# Fitting a helical minibinder to a ferredoxin-type domain

How do you hold on to a surface that is part grease and part bare backbone? The site in front of us offers leucine, isoleucine and methionine side chains, mixed with threonines, exposed peptide groups and an arginine. Covering the nonpolar parts pays, but any polar group we bury gives up its water and needs something in return.

Our target is a 4Fe-4S ferredoxin-type domain-containing protein from Bacillota: MKQIMVHLEKCNGCMTCTLACAAAHSLSGTITGAMAEGVKPRLWVEAVKGRPVPLLCRHCEEPACVEACMAGAMQKDPVTGNVSNEGNEQTCVGCWMCIMACPYGAIIQSEGVGGQPRVALKCDLCRDREVPACVASCPTRALEFVEVDDFAGKKRKEAARPIAEAV

We start from this 89-residue minibinder: VRHRYDFEVSARFLRQMVREAIEAYRDGNVEVARELLRHILMRFDAIVRRGNPEDRAMLAHMLEMLQHAFGDTGDPEIQRILRRLERLV

Here is the predicted structure of the unmutated complex.
Amino acid sequence: MKQIMVHLEKCNGCMTCTLACAAAHSLSGTITGAMAEGVKPRLWVEAVKGRPVPLLCRHCEEPACVEACMAGAMQKDPVTGNVSNEGNEQTCVGCWMCIMACPYGAIIQSEGVGGQPRVALKCDLCRDREVPACVASCPTRALEFVEVDDFAGKKRKEAARPIAEAV
Amino acid sequence: VRHRYDFEVSARFLRQMVREAIEAYRDGNVEVARELLRHILMRFDAIVRRGNPEDRAMLAHMLEMLQHAFGDTGDPEIQRILRRLERLV
């Protein structure tokens, strides 16, 4: 199962990923259209000790948000690993238990635009896309959509390169 | 080549940002245009830091589009953003 993995050292804080995410989840498919529609991004970049840190849902193996959701709306897809409250038989009732339970702050309220009731909103891995919009838009490749063990392998190869080049 | 794929996808989104900023300005949505231009500036900086000569040529073309669309603006922030973009390229 692939996850959105972060190379913290490569992020420059440009915020493009949040614009791309909002556009990808808008009716219009555009950045300005997403603004007019009130579409919120489903990932964030926070400044921590002067460094940008992308923060997003990790689609956990044992998701606290699923355990906290008493309505049964939040579920983990056993095939894709996607954790979502969208497209399931049970619907979100807006109790916010999943927001309180997420250790990464990766779940927010929807906008409630047009009189629609607010529900929990979170990353859905852009299931209609081959590559998540945030990953595709990243100019520094700080975000990748890969298997977790493949990411670990890439980190080892990057760590080994300066050693090999010194020989 | 993996880096070629990333370049083409990244260039497409930058072109979208540029097009949308220009369209917002033409529609009288100056505040939206300014917000997009601030993001465009940060994205230019990120791309320049990669140090790829092909990126520089693409950025120069995007800057020419922005200069054409915003060159006569009276907006001091847009003028400042354009000058900063010029220094990056």
């Amino acid at each position: 199962m692939k996850q959105i993995m972060v190379h913290l050292e490569k992020c420059n804080g440009c915020m493009t990923c949040t614009l791309a995410c909002a556009a990808a989840h808008s009716l219009s498919g555009t950045i300005t259209g997403a603004m007019a529609e009130g579409v919120k991004p489903r990932l964030w970049v926070e400044a921590v000790k002067g460094r940008p840190v992308p923060l997003l849902c990790r689609h956990c193996e044992e998701p606290a948000c699923v355990e906290a959701c008493m309505a049964g709306a939040m579920q983990k897809d056993p095939v894709t690993g996607n954790v979502s409250n969208e497209g399931n038989e049970q619907t979100c009732v807006g109790c916010w238990m999943c927001i309180m339970a997420c250790p990464y702050g990766a779940i927010i309220q929807s906008e409630g635009v047009g009189g629609q009731p607010r529900v929990a909103l979170k990353c859905d891995l852009c299931r209609d896309r081959e590559v998540p919009a945030c990953v595709a838009s990243c100019p520094t490749r700080a975000l990748e959509f890969v298997e977790v063990d493949d990411f670990a392998g890439k980190k080892r190869k990057e760590a080994a390169r300066p050693i090999a080049e010194a020989v | 080549v993996r880096h070629r794929y990333d370049f083409e996808v990244s260039a497409r989104f930058l072109r979208q940002m540029v097009r949308e900023a220009i369209e917002a300005y033409r529609d009288g949505n100056v505040e939206v245009a300014r917000e997009l231009l601030r993001h465009i500036l940060m994205r230019f900086d990120a791309i320049v830091r990669r140090g790829n000569p092909e990126d520089r040529a693409m950025l120069a073309h995007m800057l020419e589009m922005l200069q054409h669309a915003f060159g006569d603006t009276g907006d001091p922030e847009i003028q400042r953003i354009l000058r900063r973009l010029e220094r990056l390229v």

Every structure and outcome here comes from computation, and none from measurement.

The binder presents two helices. On the first, F13 sits among the target's T16, L19, A20, I31 and S137, while E20 hydrogen-bonds to the target's I31 and T32. The second runs past the target's L19, C14 and P139. Each design mutates the current lead and is compared with it.

## Design 1: V9->L

Predicted binding after V9->L is on par with that of the starting design. On the binder's first helix, valine rests against the target's A136, and the longer leucine does the same. Next door, the binder's S10 gains a backbone-to-backbone hydrogen bond with that alanine, but to no clear benefit. We keep the starting design.

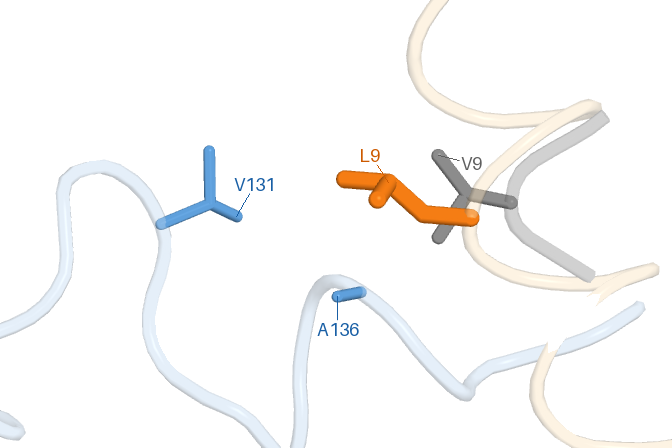
V9->L beside the target's V131 and A136, with the old side chain in gray, the new one in orange and target residues in blue. Throughout, dashed lines are the polar contacts of just the one model drawn; a bond that most other predictions lack is treated as absent in the text.

## Design 2: E20->T/V32->I

Against the current lead, E20->T/V32->I loses heavily on predicted affinity. The variant cannot be placed reliably on the target, so we reason from what was there before.

The binder's E20 lies against the target's T30 and I31, and hydrogen-bonds to the backbone of I31 and T32 and to the T32 side chain. Threonine is uncharged and probably too short to do that job. The binder's V32, on the second helix, only grazes the target's T32 and M35. I suspect the glutamate, but these mutations come together and we cannot separate them.

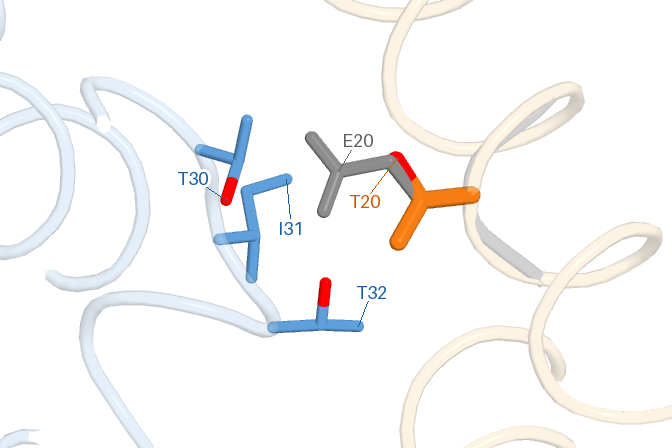
E20->T laid onto the earlier design's pose, with the target's T30, I31 and T32.

## Design 3: F7->N/V9->L

With F7->N/V9->L, the modelled complex seems more tightly bound. On the first helix, F7 has no lasting contact with the target, whereas asparagine just reaches the target's R141. L9 again rests on the target's A136. The binder's S10 now hydrogen-bonds to the backbone of the target's A136 and S137, and the binder's M42 picks up the target's M15, although binder A46 leaves target P139.

Since V9->L alone was a tie, the asparagine appears to make the difference, at least alongside leucine. A small amide may be a better neighbor for that arginine than an idle aromatic ring. This becomes the current lead.

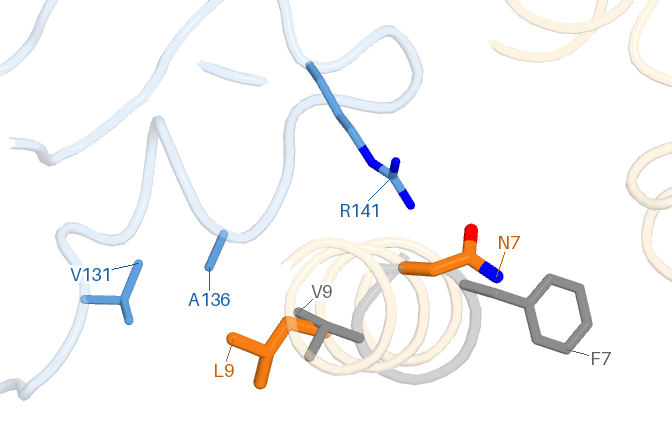
F7->N/V9->L with the target's V131, A136 and R141.

## Design 4: H39->R

For H39->R, predicted binding moves neither up nor down to any clear degree. On the binder's second helix, histidine leans on the target's L19. Arginine keeps that contact and adds a hydrogen bond to the backbone of the target's M15.

Elsewhere, the binder's H3 and M42 gain hydrogen bonds to the target's R141 and N12, respectively. But binder S10 loses its bond to target S137, and M42 slips off target M15. The gains and losses plausibly cancel, and the current lead stays.

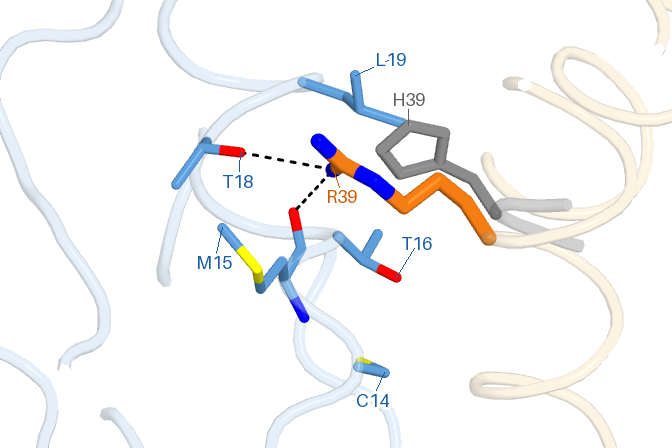
H39->R with the target's C14, M15, T16, T18 and L19.

## Design 5: L9->I

The predicted effect of L9->I is to reduce engagement with the target. Both isomers touch the target's A136, yet with isoleucine the binder's S10 loses its hydrogen bonds to the target's A136 and S137.

Branching near the backbone cannot be the whole story, because valine branches there too and tied with leucine earlier. Perhaps isoleucine's particular shape holds this stretch of helix a little off the target. We keep leucine.

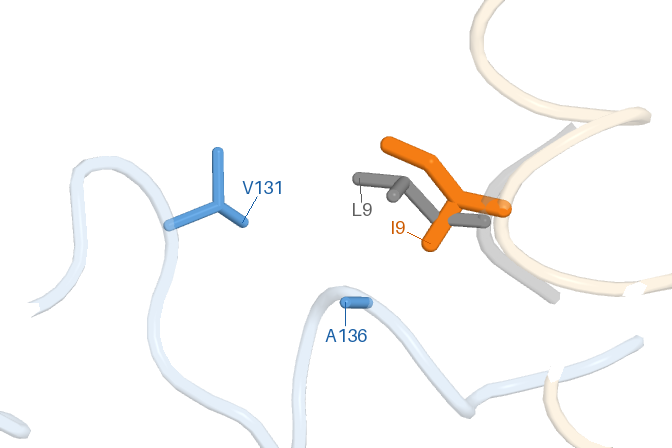
L9->I beside the target's V131 and A136.

## Design 6: V32->T/A46->N

Grafting V32->T/A46->N onto the current lead loosens its predicted grip. Both positions are on the second helix. At binder position 32, threonine touches the target's T32 just as valine does. At 46, alanine's contact with the target's N12 becomes a hydrogen bond from asparagine.

Now look along the helix: the binder's M42 loses the target's M15, R43 loses its hydrogen bond to the target's T16, and I47 loses the target's P139. The new bond may come at the cost of seating the helix less well, though we cannot pin that on either mutation. Neither is kept.

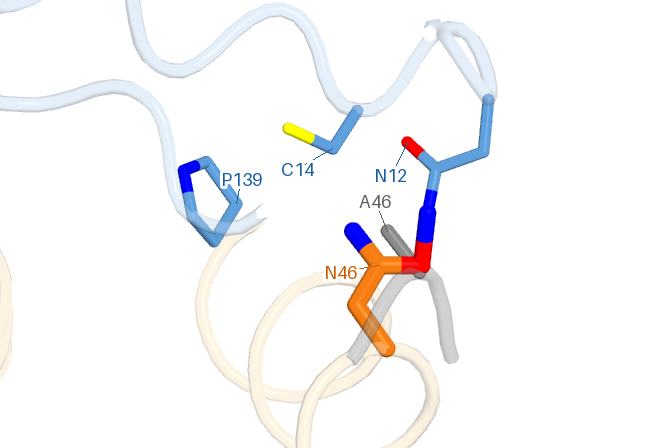
A46->N with the target's N12, C14 and P139.

## Design 7: Q16->I

Binding after Q16->I is predicted to be far worse than that of the current lead. This first-helix glutamine only brushes the target's G29, T30 and I31, and isoleucine makes no lasting contact at all. Further away, the binder's S10 loses its bonds to the target's A136 and S137, and the binder's F13 comes off the target's L19.

Such a light local contact hardly explains so large a loss. My inference is that the mutation shifts how the whole helix sits. Glutamine stays.

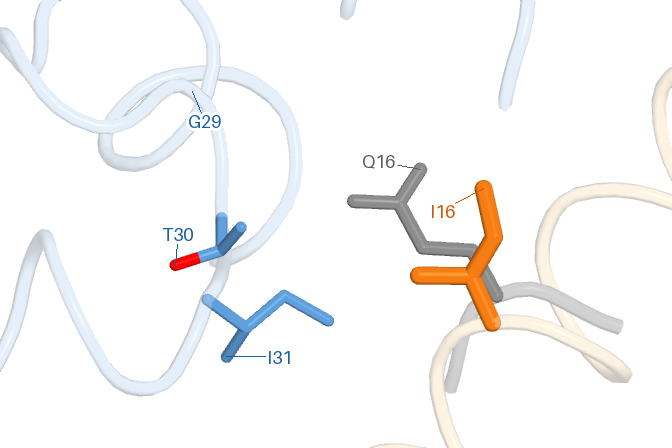
Q16->I near the target's G29, T30 and I31.

## Design 8: S10->A

Against the current lead, S10->A loses on computed affinity. The binder's serine bonds to the target's A136 through its backbone and to the backbone of S137 through its hydroxyl. With alanine, both bonds go, leaving a faint touch on the target's A136, S137 and C138. The binder's M42 also loses the target's M15.

In this setting, the hydroxyl seems to help hold the helix close enough for the backbones to meet. We keep serine.

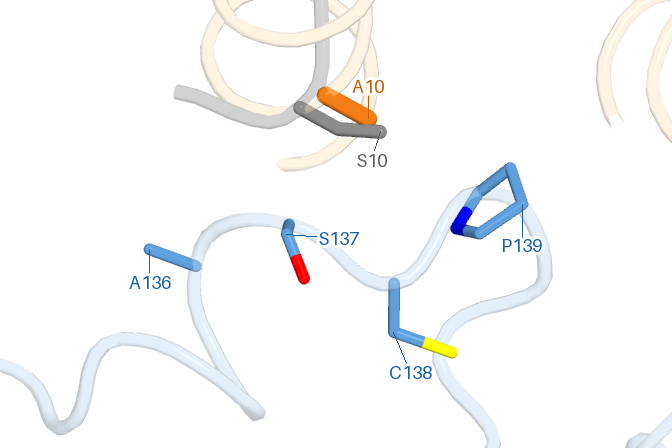
S10->A with the target's A136, S137, C138 and P139.

## Design 9: H39->Y

With H39->Y, the modelled complex seems much more tightly bound. Where histidine reaches only the target's L19, tyrosine covers both L19 and M15. A larger aromatic ring is a natural partner for leucine and methionine. Arginine also reached M15, but through a backbone hydrogen bond, and only tied, so nonpolar coverage is the likelier source of the gain.

The first helix adjusts too. The target's T16 trades the binder's F13 for M17, and binder S10 loses its bond to target S137. On the second helix, L36 leaves the target's I31. Despite those losses, this is our new current lead.

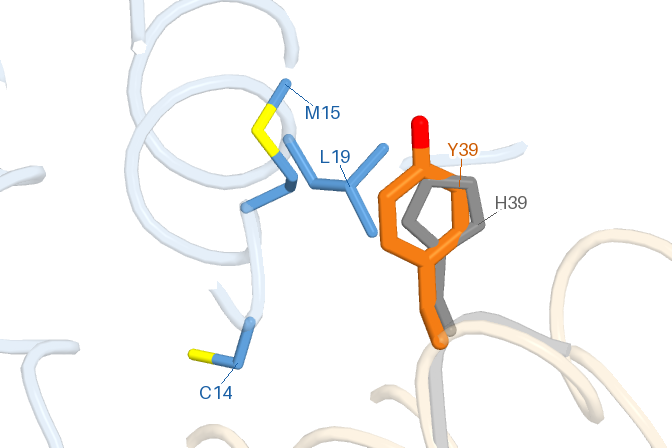
H39->Y with the target's C14, M15 and L19.

## Design 10: R43->A

For R43->A, predicted binding goes up. This second-helix arginine lies against the target's T16 and P139 and hydrogen-bonds to T16 and the backbone of S137. Alanine merely skims the target's C14 and T16. Meanwhile, the binder's F13 regains the target's T16 as M17 lets go, and binder S10 settles against target S137.

Why should giving up hydrogen bonds help? The contacts alone do not tell us. Possibly they never repaid the cost of stripping water from a long, charged side chain and fixing it in place. We carry alanine forward in the current lead.

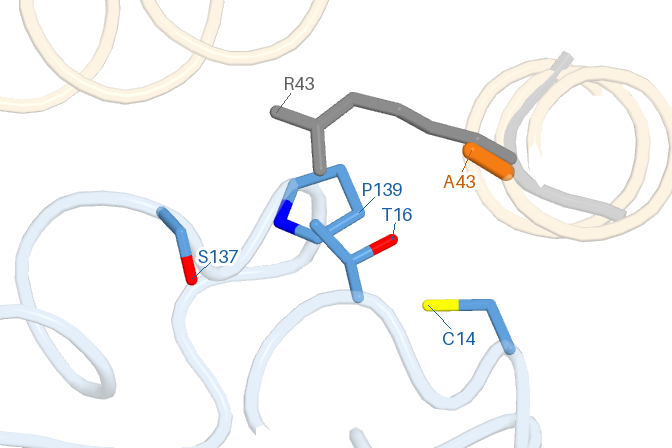
R43->A with the target's C14, T16, S137 and P139.

## Design 11: D27->Q

D27->Q leaves predicted engagement comparable to that of the current lead. At this first-helix position, neither aspartate nor glutamine holds a contact with the target, so removing the charge probably changes little. The binder's M42 loses the target's M15 without an evident penalty. The current lead is unchanged.

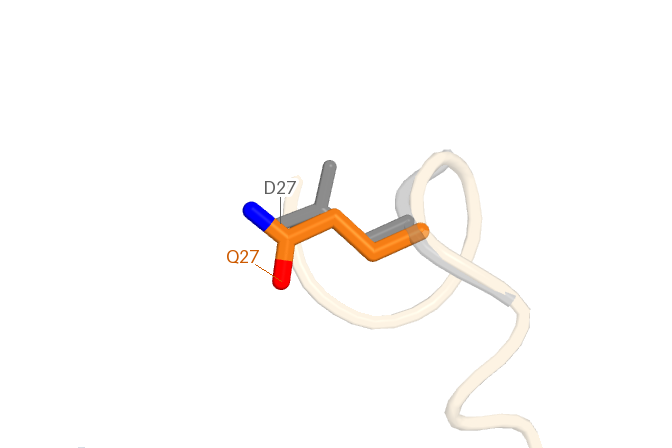
D27->Q, with no target residue close enough to be drawn.

## Design 12: S10->A

Grafting S10->A onto the current lead leaves its predicted grip about the same. This mutation cost us earlier, so what has changed? With Y39 and A43 in the binder, serine already lacks its hydrogen bond to the target's S137 and simply rests against it. Alanine gives up that touch, but this time keeps the backbone bond to the target's A136.

The value of the hydroxyl apparently depends on the rest of the interface. With nothing gained, serine stays.

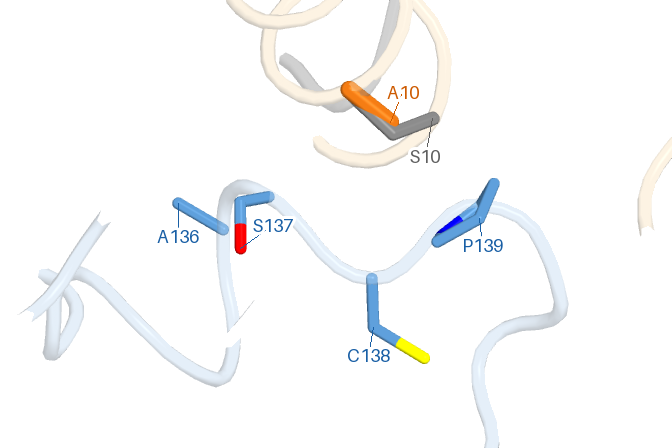
S10->A in the later background, with the target's A136, S137, C138 and P139.

## Design 13: M42->V

Predicted binding after M42->V is worse than that of the current lead. From the second helix, methionine spans the target's C14 and M15, while the shorter valine reaches only C14. The binder's A46 and R50 also lose their packing against the target's N12 and T140, respectively.

The M15 contact disappeared harmlessly with D27->Q, so the wider loosening along this helix may matter more. We keep methionine.

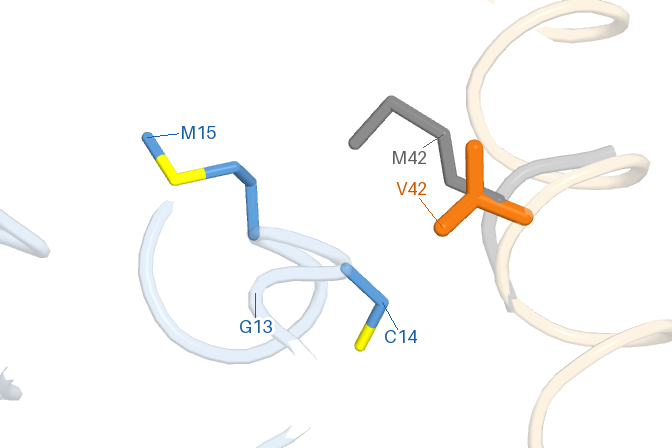
M42->V with the target's G13, C14 and M15.

## Design 14: L36->W/Y39->L

Against the current lead, L36->W/Y39->L loses badly on predicted affinity, and no dependable bound arrangement emerges. In the current lead, these second-helix residues cover a nonpolar stretch, L36 on the target's M35 and Y39 on its M15 and L19. Tryptophan may be too bulky for the first spot, and leucine too small for the second. Either or both could be responsible, and we keep neither.

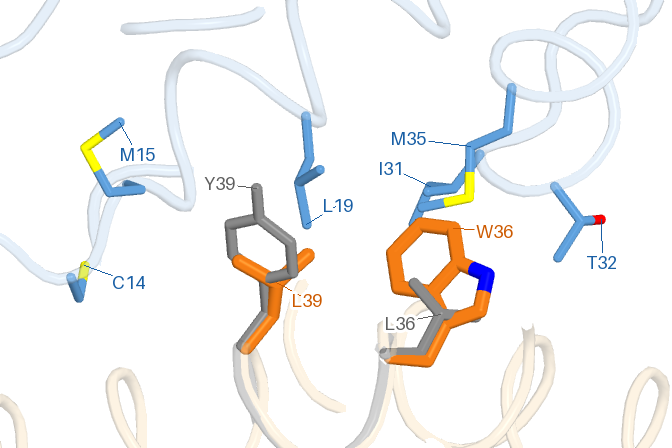
L36->W/Y39->L laid onto the earlier design's pose, with the target's M15, L19, I31 and M35 among the residues drawn.

## Design 15: S10->D/E20->M

With S10->D/E20->M, the complex is predicted to be far more loosely bound, and its placement is too uncertain to read contacts from. Aspartate would put a negative charge where the binder's S10 approaches the backbone of the target's A136 and S137. Methionine has the length of the binder's E20, but lacks the carboxylate that bonds to the target's I31 and T32. Both are plausible liabilities, and this pair cannot tell them apart. The current lead stands.

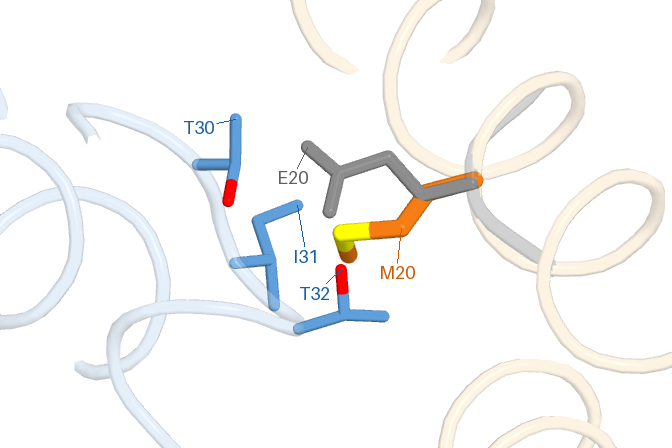
E20->M laid onto the earlier design's pose, with the target's T30, I31 and T32.

## What this target wants

The best overall is design 10, which carries F7->N/V9->L/H39->Y/R43->A. It is predicted to bind far better than the start, with a confidently modelled interface.

Here is its sequence: VRHRYDNELSARFLRQMVREAIEAYRDGNVEVARELLRYILMAFDAIVRRGNPEDRAMLAHMLEMLQHAFGDTGDPEIQRILRRLERLV

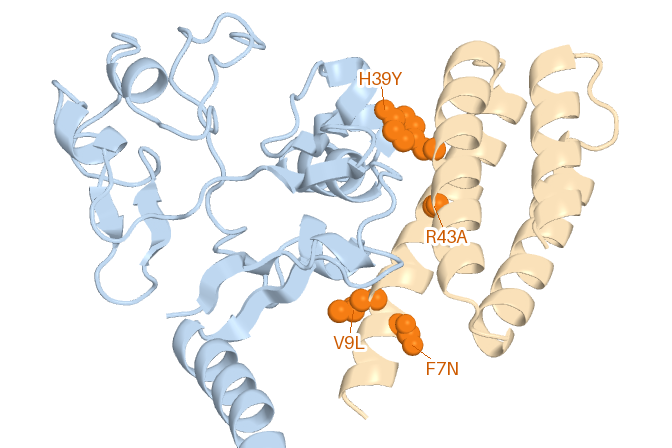
The final complex, with the target in pale blue, the binder in pale orange and the side chains that differ from the start as orange spheres.

The predictions favor broad nonpolar coverage of the target's M15, L19 and I31. Tyrosine at binder position 39 gives the clearest gain, alongside F13 and M17, which we never varied. Nearby, they prefer methionine to valine at 42 and a small alanine to arginine at 43.

Around that core, they favor well-placed polar groups. The binder's E20 bonds to the target's I31 and T32, and both designs replacing it fare far worse, though each carries another mutation. In the final model, the binder's N7 bonds to the target's R141. Serine at binder position 10, or alanine in the later background, allows the backbone to meet the target's A136, with leucine beside it at 9.

The predictions argue against isoleucine at binder positions 9 and 16, and against the paired changes at 32 and 46 or at 36 and 39. Above all, they caution against judging a mutation by its new hydrogen bonds: on this surface, they seem to favor side chains that let both helices sit well.